# Fitting an antibody to a DUF3037 surface

This site mixes hydrocarbon patches with acidic and basic side chains. A binder has to cover the greasy parts without stranding a charge or burying a polar group that has no partner. The target is a DUF3037 domain-containing protein from Actinomycetes, and the binder is an antibody Fv, numbered sequentially along each chain. Every structure and binding effect described here comes from prediction, not experiment.

Target sequence: MSTHLSPSLGFDYALLQAVPRVDRGERINVGALLYCKQADFLAAEIHIDAARLRALDPEVDLTGVTDALEAIRAICAGDPKAGQAGAGTLRSRFGWLTAPRSAVVQTGPVHGGLTADPTAELARLMNRLVR

Starting antibody: VH: QVQLQQSDAELVKPGASVKISCKASGYKFRAFTMHWAKQKPEQGLEWIGYIRMFFRETKYNEKFKGKATLTADKSSSTAYMQLNSLTSEDSAVYFCKRGWYAHWGQGTTLTVSS VL: DIQMTQSPASLSVSVGETVTITCRASENIDDDWAWYQQKQGKSPQLLVYARDQLADGVPSRFSGSGSGTQYSLKINSLQSEDFGSYYCQHYGTLPLTFGGGTRLEIK

Computed backbone of the complex, before any changes:
């Protein structure tokens, strides 16, 4: 048991969801996005299960889904390739990433929580909700 | 408890470079951004930039691009700031601080003297 | 860049008085600003963050307030340990900027 317990950091997260057919509304979790203001932390992790995606839509563009997810990750990282979307504060990037839009990759609702370590929390969310 | 222990004061000649260290303890180093600030005597504080440990992302105040370079060593939980092409205008106290606000290092005094 | 205009630049007051220090931002920064106290020869210490949240261990005689572009730090019933310098800072956009500071001295 860890005795290092200071779960005082508030965080927000949203799942990243592939929606192969927007008209059908079926979706699968393909990643998680987490923002922690106090730690000045923003990151996304991705995991694509190609078989499950193809079961939803045999015509799914896996490269397009992957490219969209990597673009999200580049925004979180402030990568120059992300352009203006990656140039702002981490809060503004999170706001931009979680804004509603009609796309093959969408974000789910924003949820809140407390954690002692946002990097560990993101890994936990991936294991529990995505993989 | 959070501690940020900075390297000792430096006295250097114009034109030289210096590397100031900031050793972090008491928290998950990779989870928090490290900021740096400059304070000249009888002047206010200026933000230099930050380094994010998770992605190694750096952002700089335009005033310090080319002057300052921010790096970090995750294995030693130490952030570094290198200052290049030093002039007397670079004489100041330099601070590391964790995140947007909160914990500050004790400061490192840099004196650039010919 | 957001300009932070802090006033007054200095104050000479007596123990027991009430002081207000004001910082004006050139743009709206929501709740993303902080106040620091700095004693001579020391690093800044956080007093207030997120507009009006007191940092742990800060006496209740300190309070932050404001909205939009104007923010104030109020110190009620000054104590001898409150003399020093005070700085506002925003963290709403890049680059971060600080106010010019207020030196609070004993009259």
């Amino acid at each position: 048991m860890s005795t290092h317990l200071s779960p005082s950091l508030g965080f927000d997260y949203a799942l990243l969801q592939a929606v192969p057919r927007v008209d059908r509304g079926e979706r699968i979790n393909v990643g998680a996005l987490l923002y922690c203001k106090q730690a000045d932390f923003l990151a996304a992790e991705i995991h694509i299960d190609a078989a499950r995606l193809r079961a939803l839509d045999p015509e799914v563009d896996l490269t397009g889904v992957t490219d969209a997810l990597e673009a999200i990750r580049a925004i979180c990282a402030g990568d120059p390739k992300a352009g203006q979307a990656g140039a702002g504060t981490l809060r503004s990037r999170f706001g931009w990433l979680t804004a509603p839009r009609s796309a093959v990759v969408q974000t789910g609702p924003v949820h809140g929580g407390l954690t002692a370590d946002p990097t560990a929390e993101l890994a936990r969310l991936m294991n529990r909700l995505v993989r | 408890q959070v501690q940020l222990q900075q390297s000792d004061a430096e006295l250097v000649k114009p034109g030289a470079s210096v590397k100031i260290s900031c050793k972090a303890s008491g928290y998950k180093f990779r989870a928090f951004t490290m900021h740096w600030a400059k304070q000249k005597p009888e002047q206010g504080l200026e933000w230099i930039g930050y380094i994010r440990m998770f992605f190694r992302e750096t952002k700089y105040n335009e005033k310090f691009k080319g002057k300052a370079t921010l790096t970090a060593d995750k294995s030693s939980s130490t952030a570094y700031m290198q200052l290049n092409s030093l002039t007397s205008e670079d004489s100041a106290v330099y601070f590391c601080k964790r995140g947007w606000y909160a914990h500050w290092g004790q400061g490192t005094t840099l004196t650039v003297s010919s | 860049d957001i300009q932070m205009t802090q006033s007054p630049a200095s104050l000479s007051v007596s123990v027991g008085e009430t002081v207000t220090i004001t910082c004006r931002a050139s743009e709206n920064i929501d709740d993303d600003w902080a106040w620091y106290q700095q004693k001579q020869g020391k690093s800044p210490q956080l007093l207030v963050y997120a507009r009006d949240q007191l940092a742990d261990g800060v006496p209740s005689r300190f309070s932050g307030s404001g909205s939009g572009t104007q923010y104030s730090l109020k110190i009620n019933s000054l104590q001898s340990e409150d003399f020093g310098s005070y700085y506002c800072q925003h963290y709403g956009t890049l680059p971060l900027t600080f106010g010019g500071g207020t030196r609070l001295e004993i009259k």

Each mutant is built on the baseline, the best design so far, and compared with it. Residues labelled heavy-chain or light-chain are the antibody's, and their contact partners are the target's.

## The basic patch and the heavy-chain loops

The first mutant combines light-chain D32→S and L94→F. D32 forms salt bridges with K37 and R91, while L94 grazes A87, G88 and T89. Predicted binding is sharply reduced, with no dependable pose. Lost charge pairing could explain this, as could the added bulk.

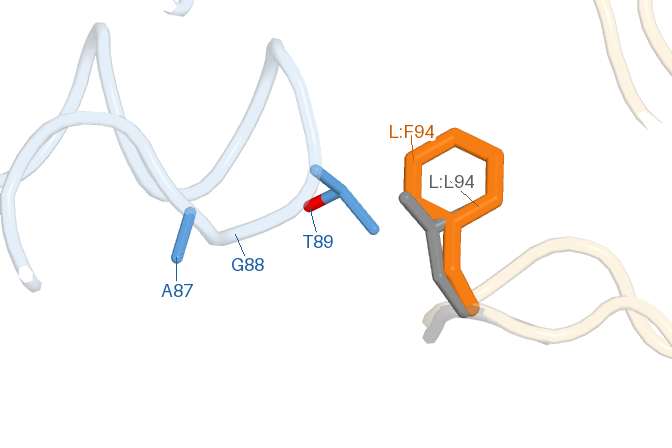
Light-chain L94→F overlaid on the baseline pose near A87, G88 and T89, with the old side chain gray, the new one orange and target residues blue. The close-ups each come from a single predicted structure, whose polar contacts are dashed; the text goes by what most predictions agree on, which may be fewer bonds.

Heavy-chain K28→R and F55→S alter a contact with D117 and a ring resting on A43, C76 and A77. The mutant is predicted to bind worse. R28 adds a salt bridge to D117, but S55 only brushes A77, and polar contacts with D40, R93 and R91 disappear elsewhere. Reduced packing may contribute.

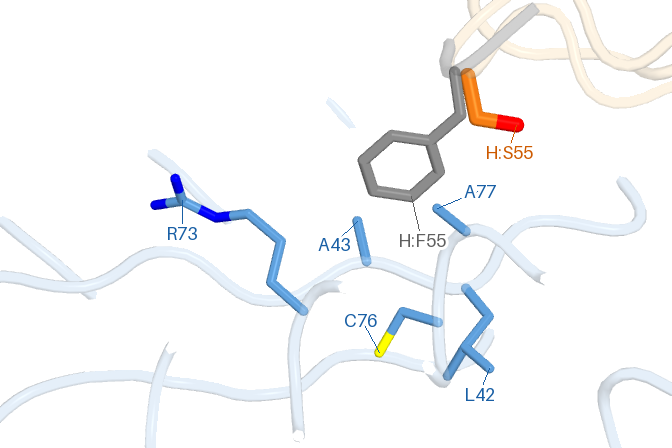
Heavy-chain F55→S beside A43, C76 and A77.

Heavy-chain E57→I replaces an acid that lies on A77 and pairs with R93, and W100→H replaces a ring that packs against and hydrogen-bonds to D40. The modelled interface deteriorates badly, leaving placement uncertain. Isoleucine cannot offset the arginine's charge, though histidine may share the blame.

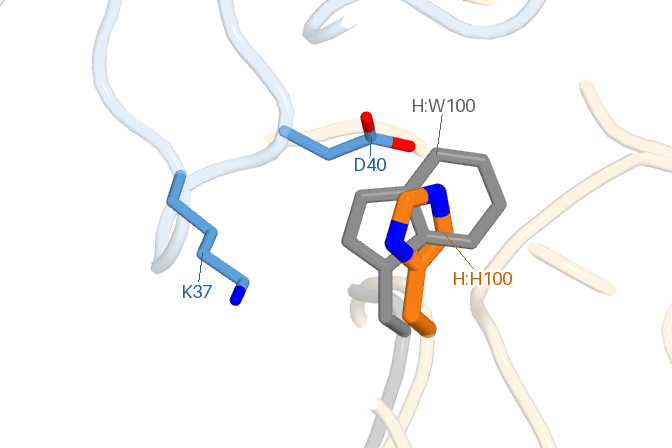
Heavy-chain W100→H overlaid on the baseline pose near K37 and D40.

## Around L9, A39 and F41

The next mutant carries heavy-chain A31→L, F32→Y, F54→Y and K59→V. A31 touches P118, F32 covers L9 and A39, F54 lies against F41, A43 and T119, and K59 sits near the like-charged R93. Together the edits are expected to hurt greatly. No reliable complex emerges to show which is responsible.

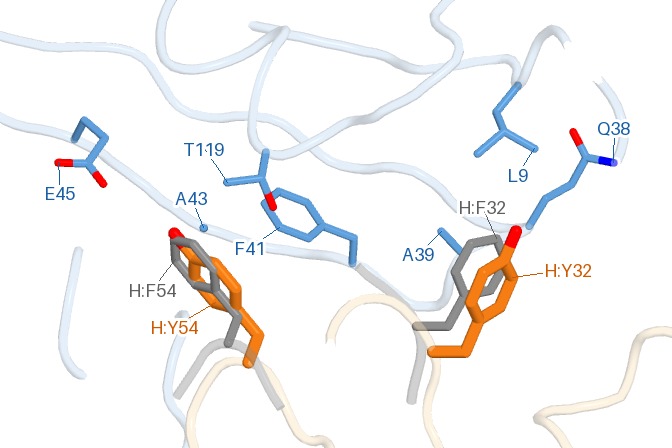
Heavy-chain F54→Y and F32→Y among L9, A39, F41 and A43.

Heavy-chain F32→S, F54→D and F55→W change the rings over L9, F41 and C76, respectively, while light-chain D32→W replaces the partner of K37 and R91. Predicted binding drops steeply and the pose is unresolved. Giving up hydrophobic cover and charge pairing together is a plausible cause.

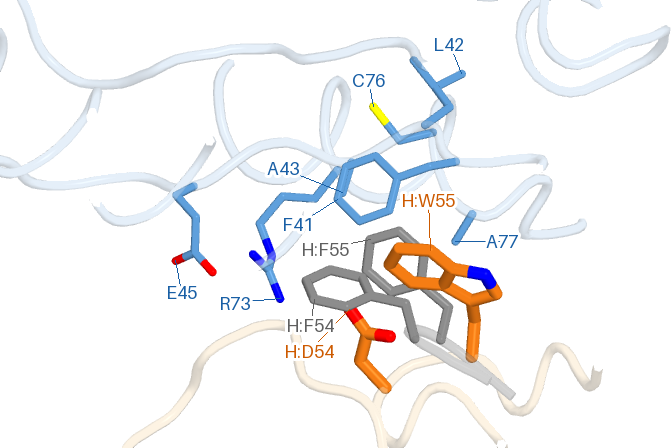
Heavy-chain F55→W and F54→D near F41, A43, E45 and C76.

With heavy-chain F32→L and F54→L, the side chains against L9 and F41 remain hydrophobic. The mutant is predicted to bind far worse, without a convincing orientation. At least one position may need a flat ring's shape as well as its greasiness.

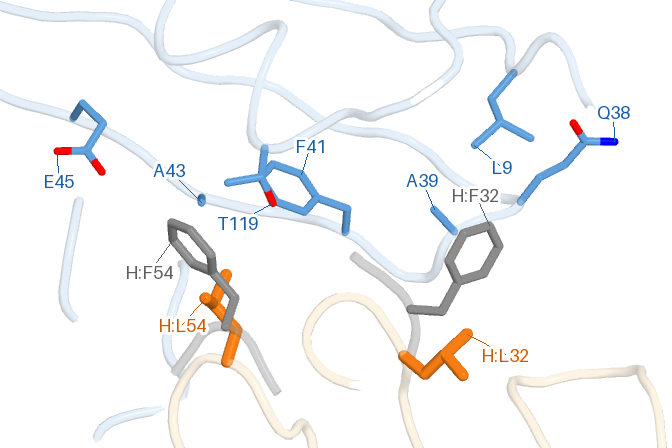
Heavy-chain F54→L and F32→L near L9, A39 and F41.

## D40 and its surroundings

Heavy-chain T33 hydrogen-bonds to the A39 backbone and to D40's backbone and side chain, while light-chain G92 skims T89. Changing them with T33→I and G92→M is predicted to diminish binding severely. No trustworthy pose results. Isoleucine lacks a hydroxyl for D40, and methionine could crowd the light-chain loop.

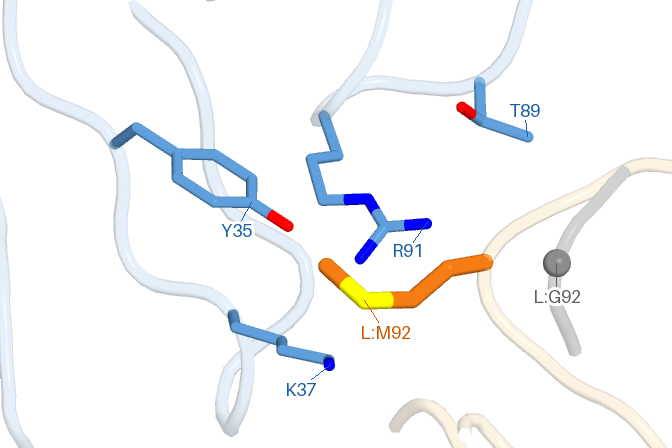
Light-chain G92→M overlaid on the baseline pose near K37, T89 and R91.

Heavy-chain K28→R, facing D117, now accompanies Y50→N, which replaces a hydrogen-bond partner of R93. Predicted binding is essentially unchanged, and neither edit is kept. R28 again pairs with D117, N50 barely reaches D40, and heavy-chain Y101 gains a hydrogen bond to Q38. Losses at R93, A39, D40 and R91 may cancel these gains.

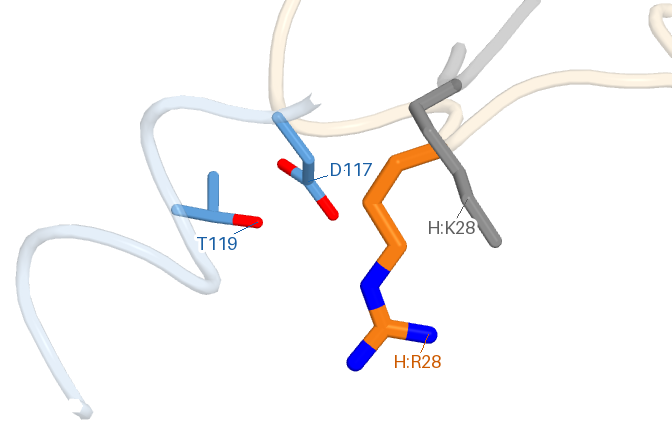
Heavy-chain K28→R beside D117 and T119.

Heavy-chain R52→G removes a side chain that hydrogen-bonds to the L42 and C76 backbones and packs on L90, close to the like-charged R93. Light-chain G92→P, near T89, comes with it. The modelled interface deteriorates drastically and has no settled arrangement. Arginine's contacts may outweigh its repulsion, although proline could also distort its own loop.

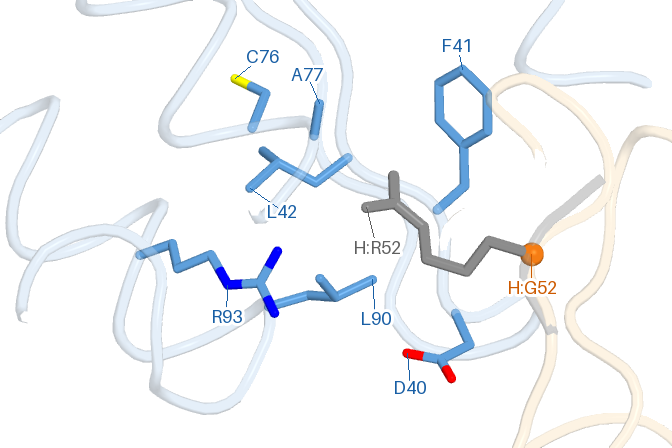
Heavy-chain R52→G overlaid on the baseline pose near L42, C76, L90 and R93.

## From L9 to the T119 helix

Heavy-chain F32→W and F55→W enlarge the rings on L9 and A39 and on A43, C76 and A77. Predicted binding is greatly reduced, and the antibody cannot be placed reliably. One or both sites may lack room for an indole.

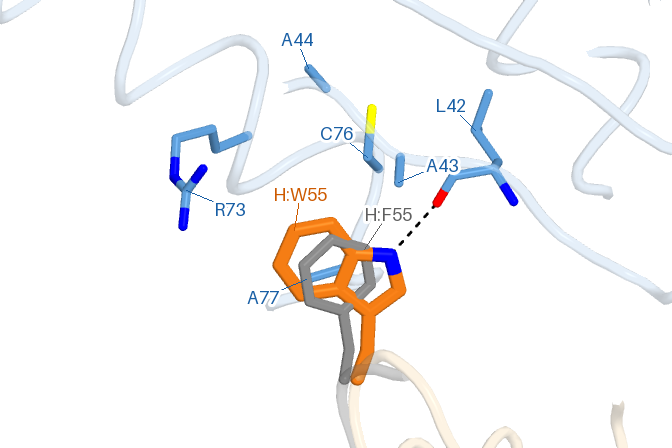
Heavy-chain F55→W near A43, C76 and A77.

Heavy-chain A31→S and F54→Y add hydroxyls to the residue on P118 and the ring against F41, A43 and T119. Predicted binding is improved, and this mutant becomes the baseline. S31 hydrogen-bonds to D117 and T119, while Y54 keeps its packing and hydrogen-bonds to E45. Adding polar partners while preserving shape seems to outweigh a lost salt bridge between light-chain D30 and R91. The earlier setback involving Y54 therefore probably arose from its companions.

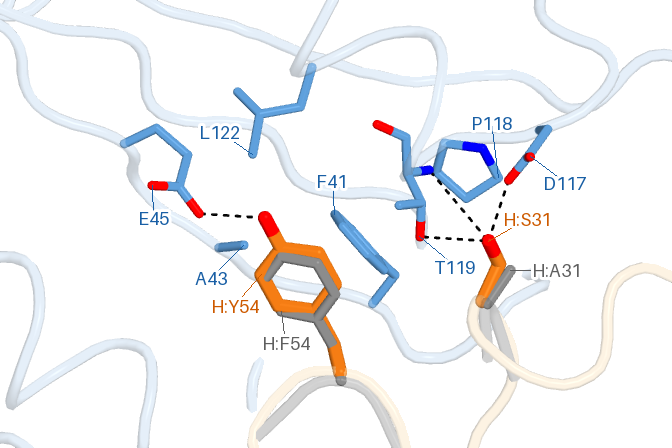
Heavy-chain F54→Y and A31→S with F41, E45, D117 and T119.

Heavy-chain F32→Y adds a hydroxyl over L9 and A39, and R52→M replaces the donor to the L42 and C76 backbones. This pair is expected to hurt substantially, and the docking is uncertain. The hydroxyl may find no partner, and methionine cannot reproduce arginine's polar contacts.

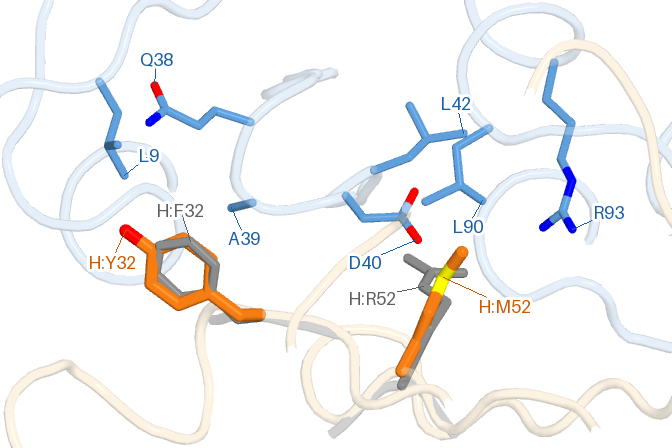
Heavy-chain R52→M and F32→Y overlaid on the baseline pose near L9, A39, L42 and L90.

The following mutant shortens that same arginine with heavy-chain R52→A and adds light-chain L94→V at a glancing contact with A87 and T89. It is predicted to bind worse. The antibody adopts a different pose, with A52 on target W96 and V94 making no lasting contact. This suggests that R52 helps set the orientation.

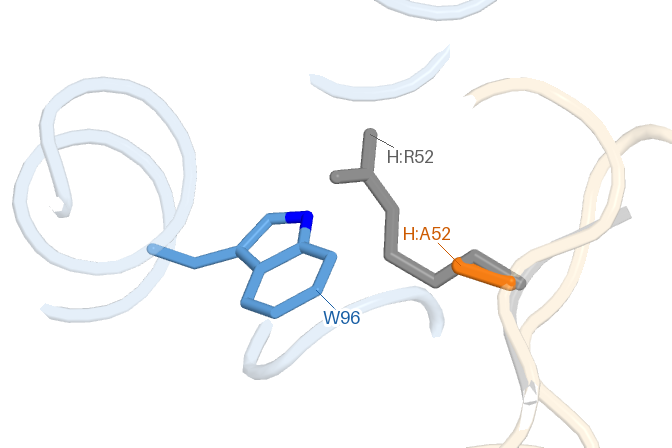
Heavy-chain R52→A near W96, with the old binder overlaid on the new pose.

Heavy-chain G26→D, S31→T and F32→L are combined with light-chain L94→V. G26 has no persistent contact, S31 bonds to D117 and T119, F32 covers L9 and A39, and L94 grazes A87 and T89. Predicted binding falls markedly, with no credible pose. F32 is again a suspect, although it never changes alone.

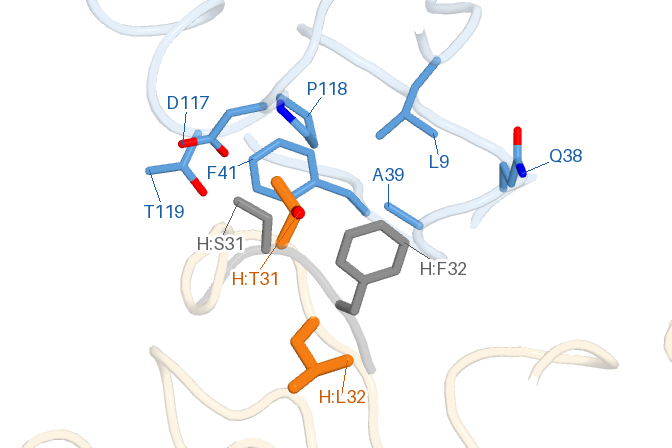
Heavy-chain S31→T and F32→L overlaid on the baseline pose near L9, A39, D117 and T119.

## The T89 rim and the K37–D40 stretch

Light-chain G92→D and L94→N put polar groups at the rim, where G92 brushes T89 and R91 and L94 brushes A87 and T89. The modelled interface improves, and both edits join the baseline. The new residues only skim T89, so their direct contacts do not explain the gain. Elsewhere, light-chain D30 regains its salt bridge with R91, heavy-chain Y101 packs on Q38, and heavy-chain W100 trades its D40 contacts for a backbone hydrogen bond with Q38. A small repositioning may be responsible.

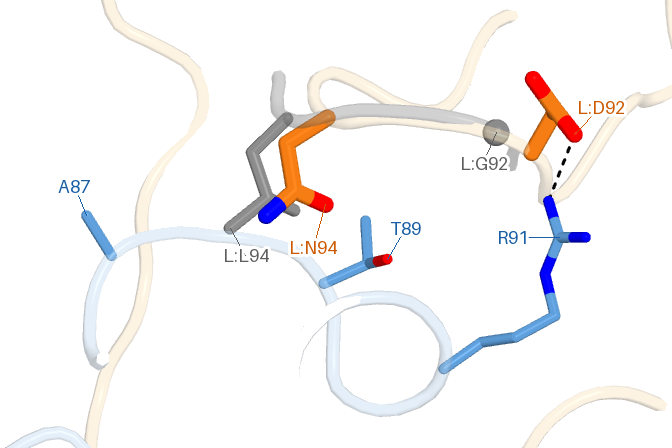
Light-chain G92→D and L94→N near A87, T89 and R91.

Heavy-chain G99→S and W100→L reshape CDR-H3, where G99 lightly touches Q38 and A39 and W100 packs and bonds at Q38. The pair is predicted to boost binding and is carried forward. S99 hydrogen-bonds to the Q38 backbone and packs on A39, while L100 rests on D40. The smaller leucine may let serine approach, but their contributions are not separated.

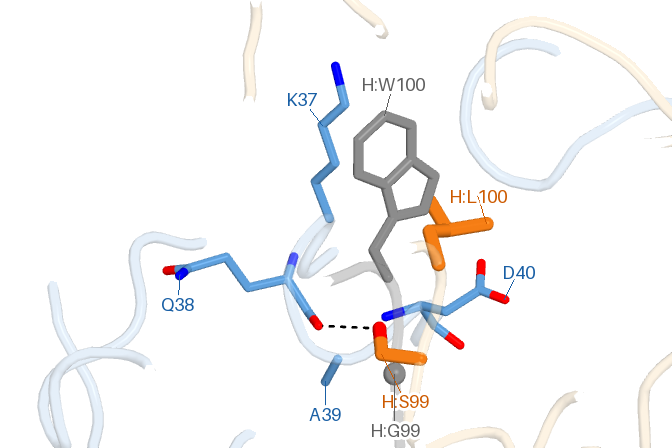
Heavy-chain G99→S and W100→L along K37, Q38, A39 and D40.

Heavy-chain K28→T, T33→S and F55→T come with light-chain W33→L. K28 touches D117, T33 bonds to the A39 and D40 backbones, F55 covers A43, R73, C76 and A77, and W33 has no regular target contact. The mutant is predicted to bind better and becomes the baseline. T28 hydrogen-bonds to D117, and S33 keeps the A39 bond while engaging D40's side chain. T55 packs only on A77, and L33 stays clear of the target. Heavy-chain R52 exchanges its backbone bonds for a salt bridge with D40. Better pairing of the target's acids may compensate for the lost ring.

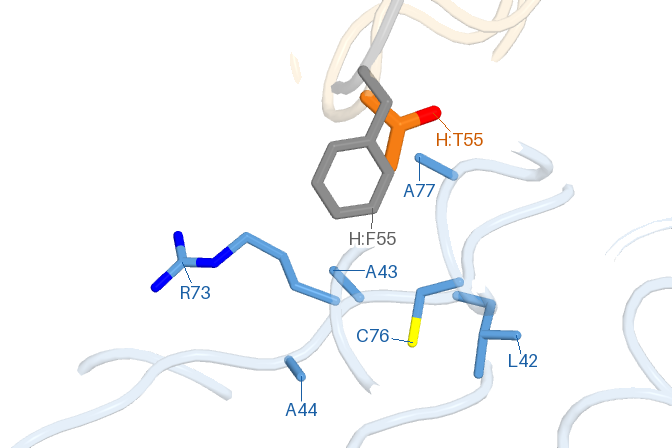
Heavy-chain F55→T near A43, R73, C76 and A77.

## The assembled interface

This design is the best overall, with a confidently modelled interface and far better predicted binding than the start. It carries heavy-chain K28→T, A31→S, T33→S, F54→Y, F55→T, G99→S and W100→L, plus light-chain W33→L, G92→D and L94→N.

Final antibody: VH: QVQLQQSDAELVKPGASVKISCKASGYTFRSFSMHWAKQKPEQGLEWIGYIRMYTRETKYNEKFKGKATLTADKSSSTAYMQLNSLTSEDSAVYFCKRSLYAHWGQGTTLTVSS VL: DIQMTQSPASLSVSVGETVTITCRASENIDDDLAWYQQKQGKSPQLLVYARDQLADGVPSRFSGSGSGTQYSLKINSLQSEDFGSYYCQHYDTNPLTFGGGTRLEIK

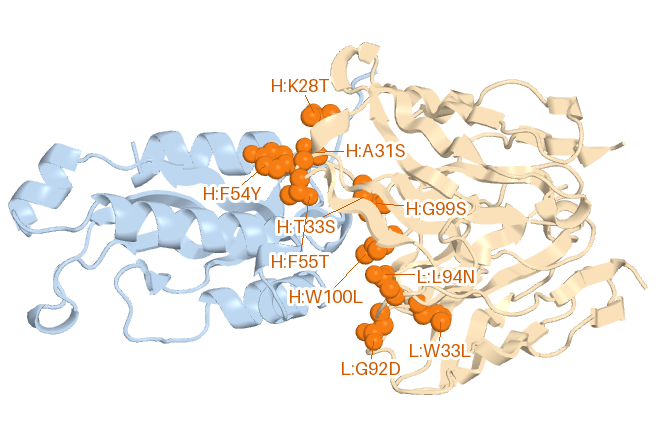
The whole final complex, with the target pale blue, the binder pale orange and side chains that differ from the start as orange spheres.

The predictions favor small hydroxyl-bearing residues at heavy-chain 28 and 31 for D117 and T119, and at 33 and 99 for the Q38–D40 stretch. Heavy-chain H35 and R52 also pair with D40, and L100 packs beside it. They favor phenylalanine at heavy-chain 32 over L9 and A39, and tyrosine at 54 to cover F41 and reach E45, while 55 can be as small as threonine. Acids at heavy-chain 57 and light-chain 32 suit R93 and K37, and polar residues suit the light-chain rim near T89.

The modelled results argue against replacing heavy-chain F32 or R52, removing those acids, or adding hydrophobic bulk at heavy-chain 55 or the rim. Because every mutant combines edits, these preferences for individual positions remain inferences.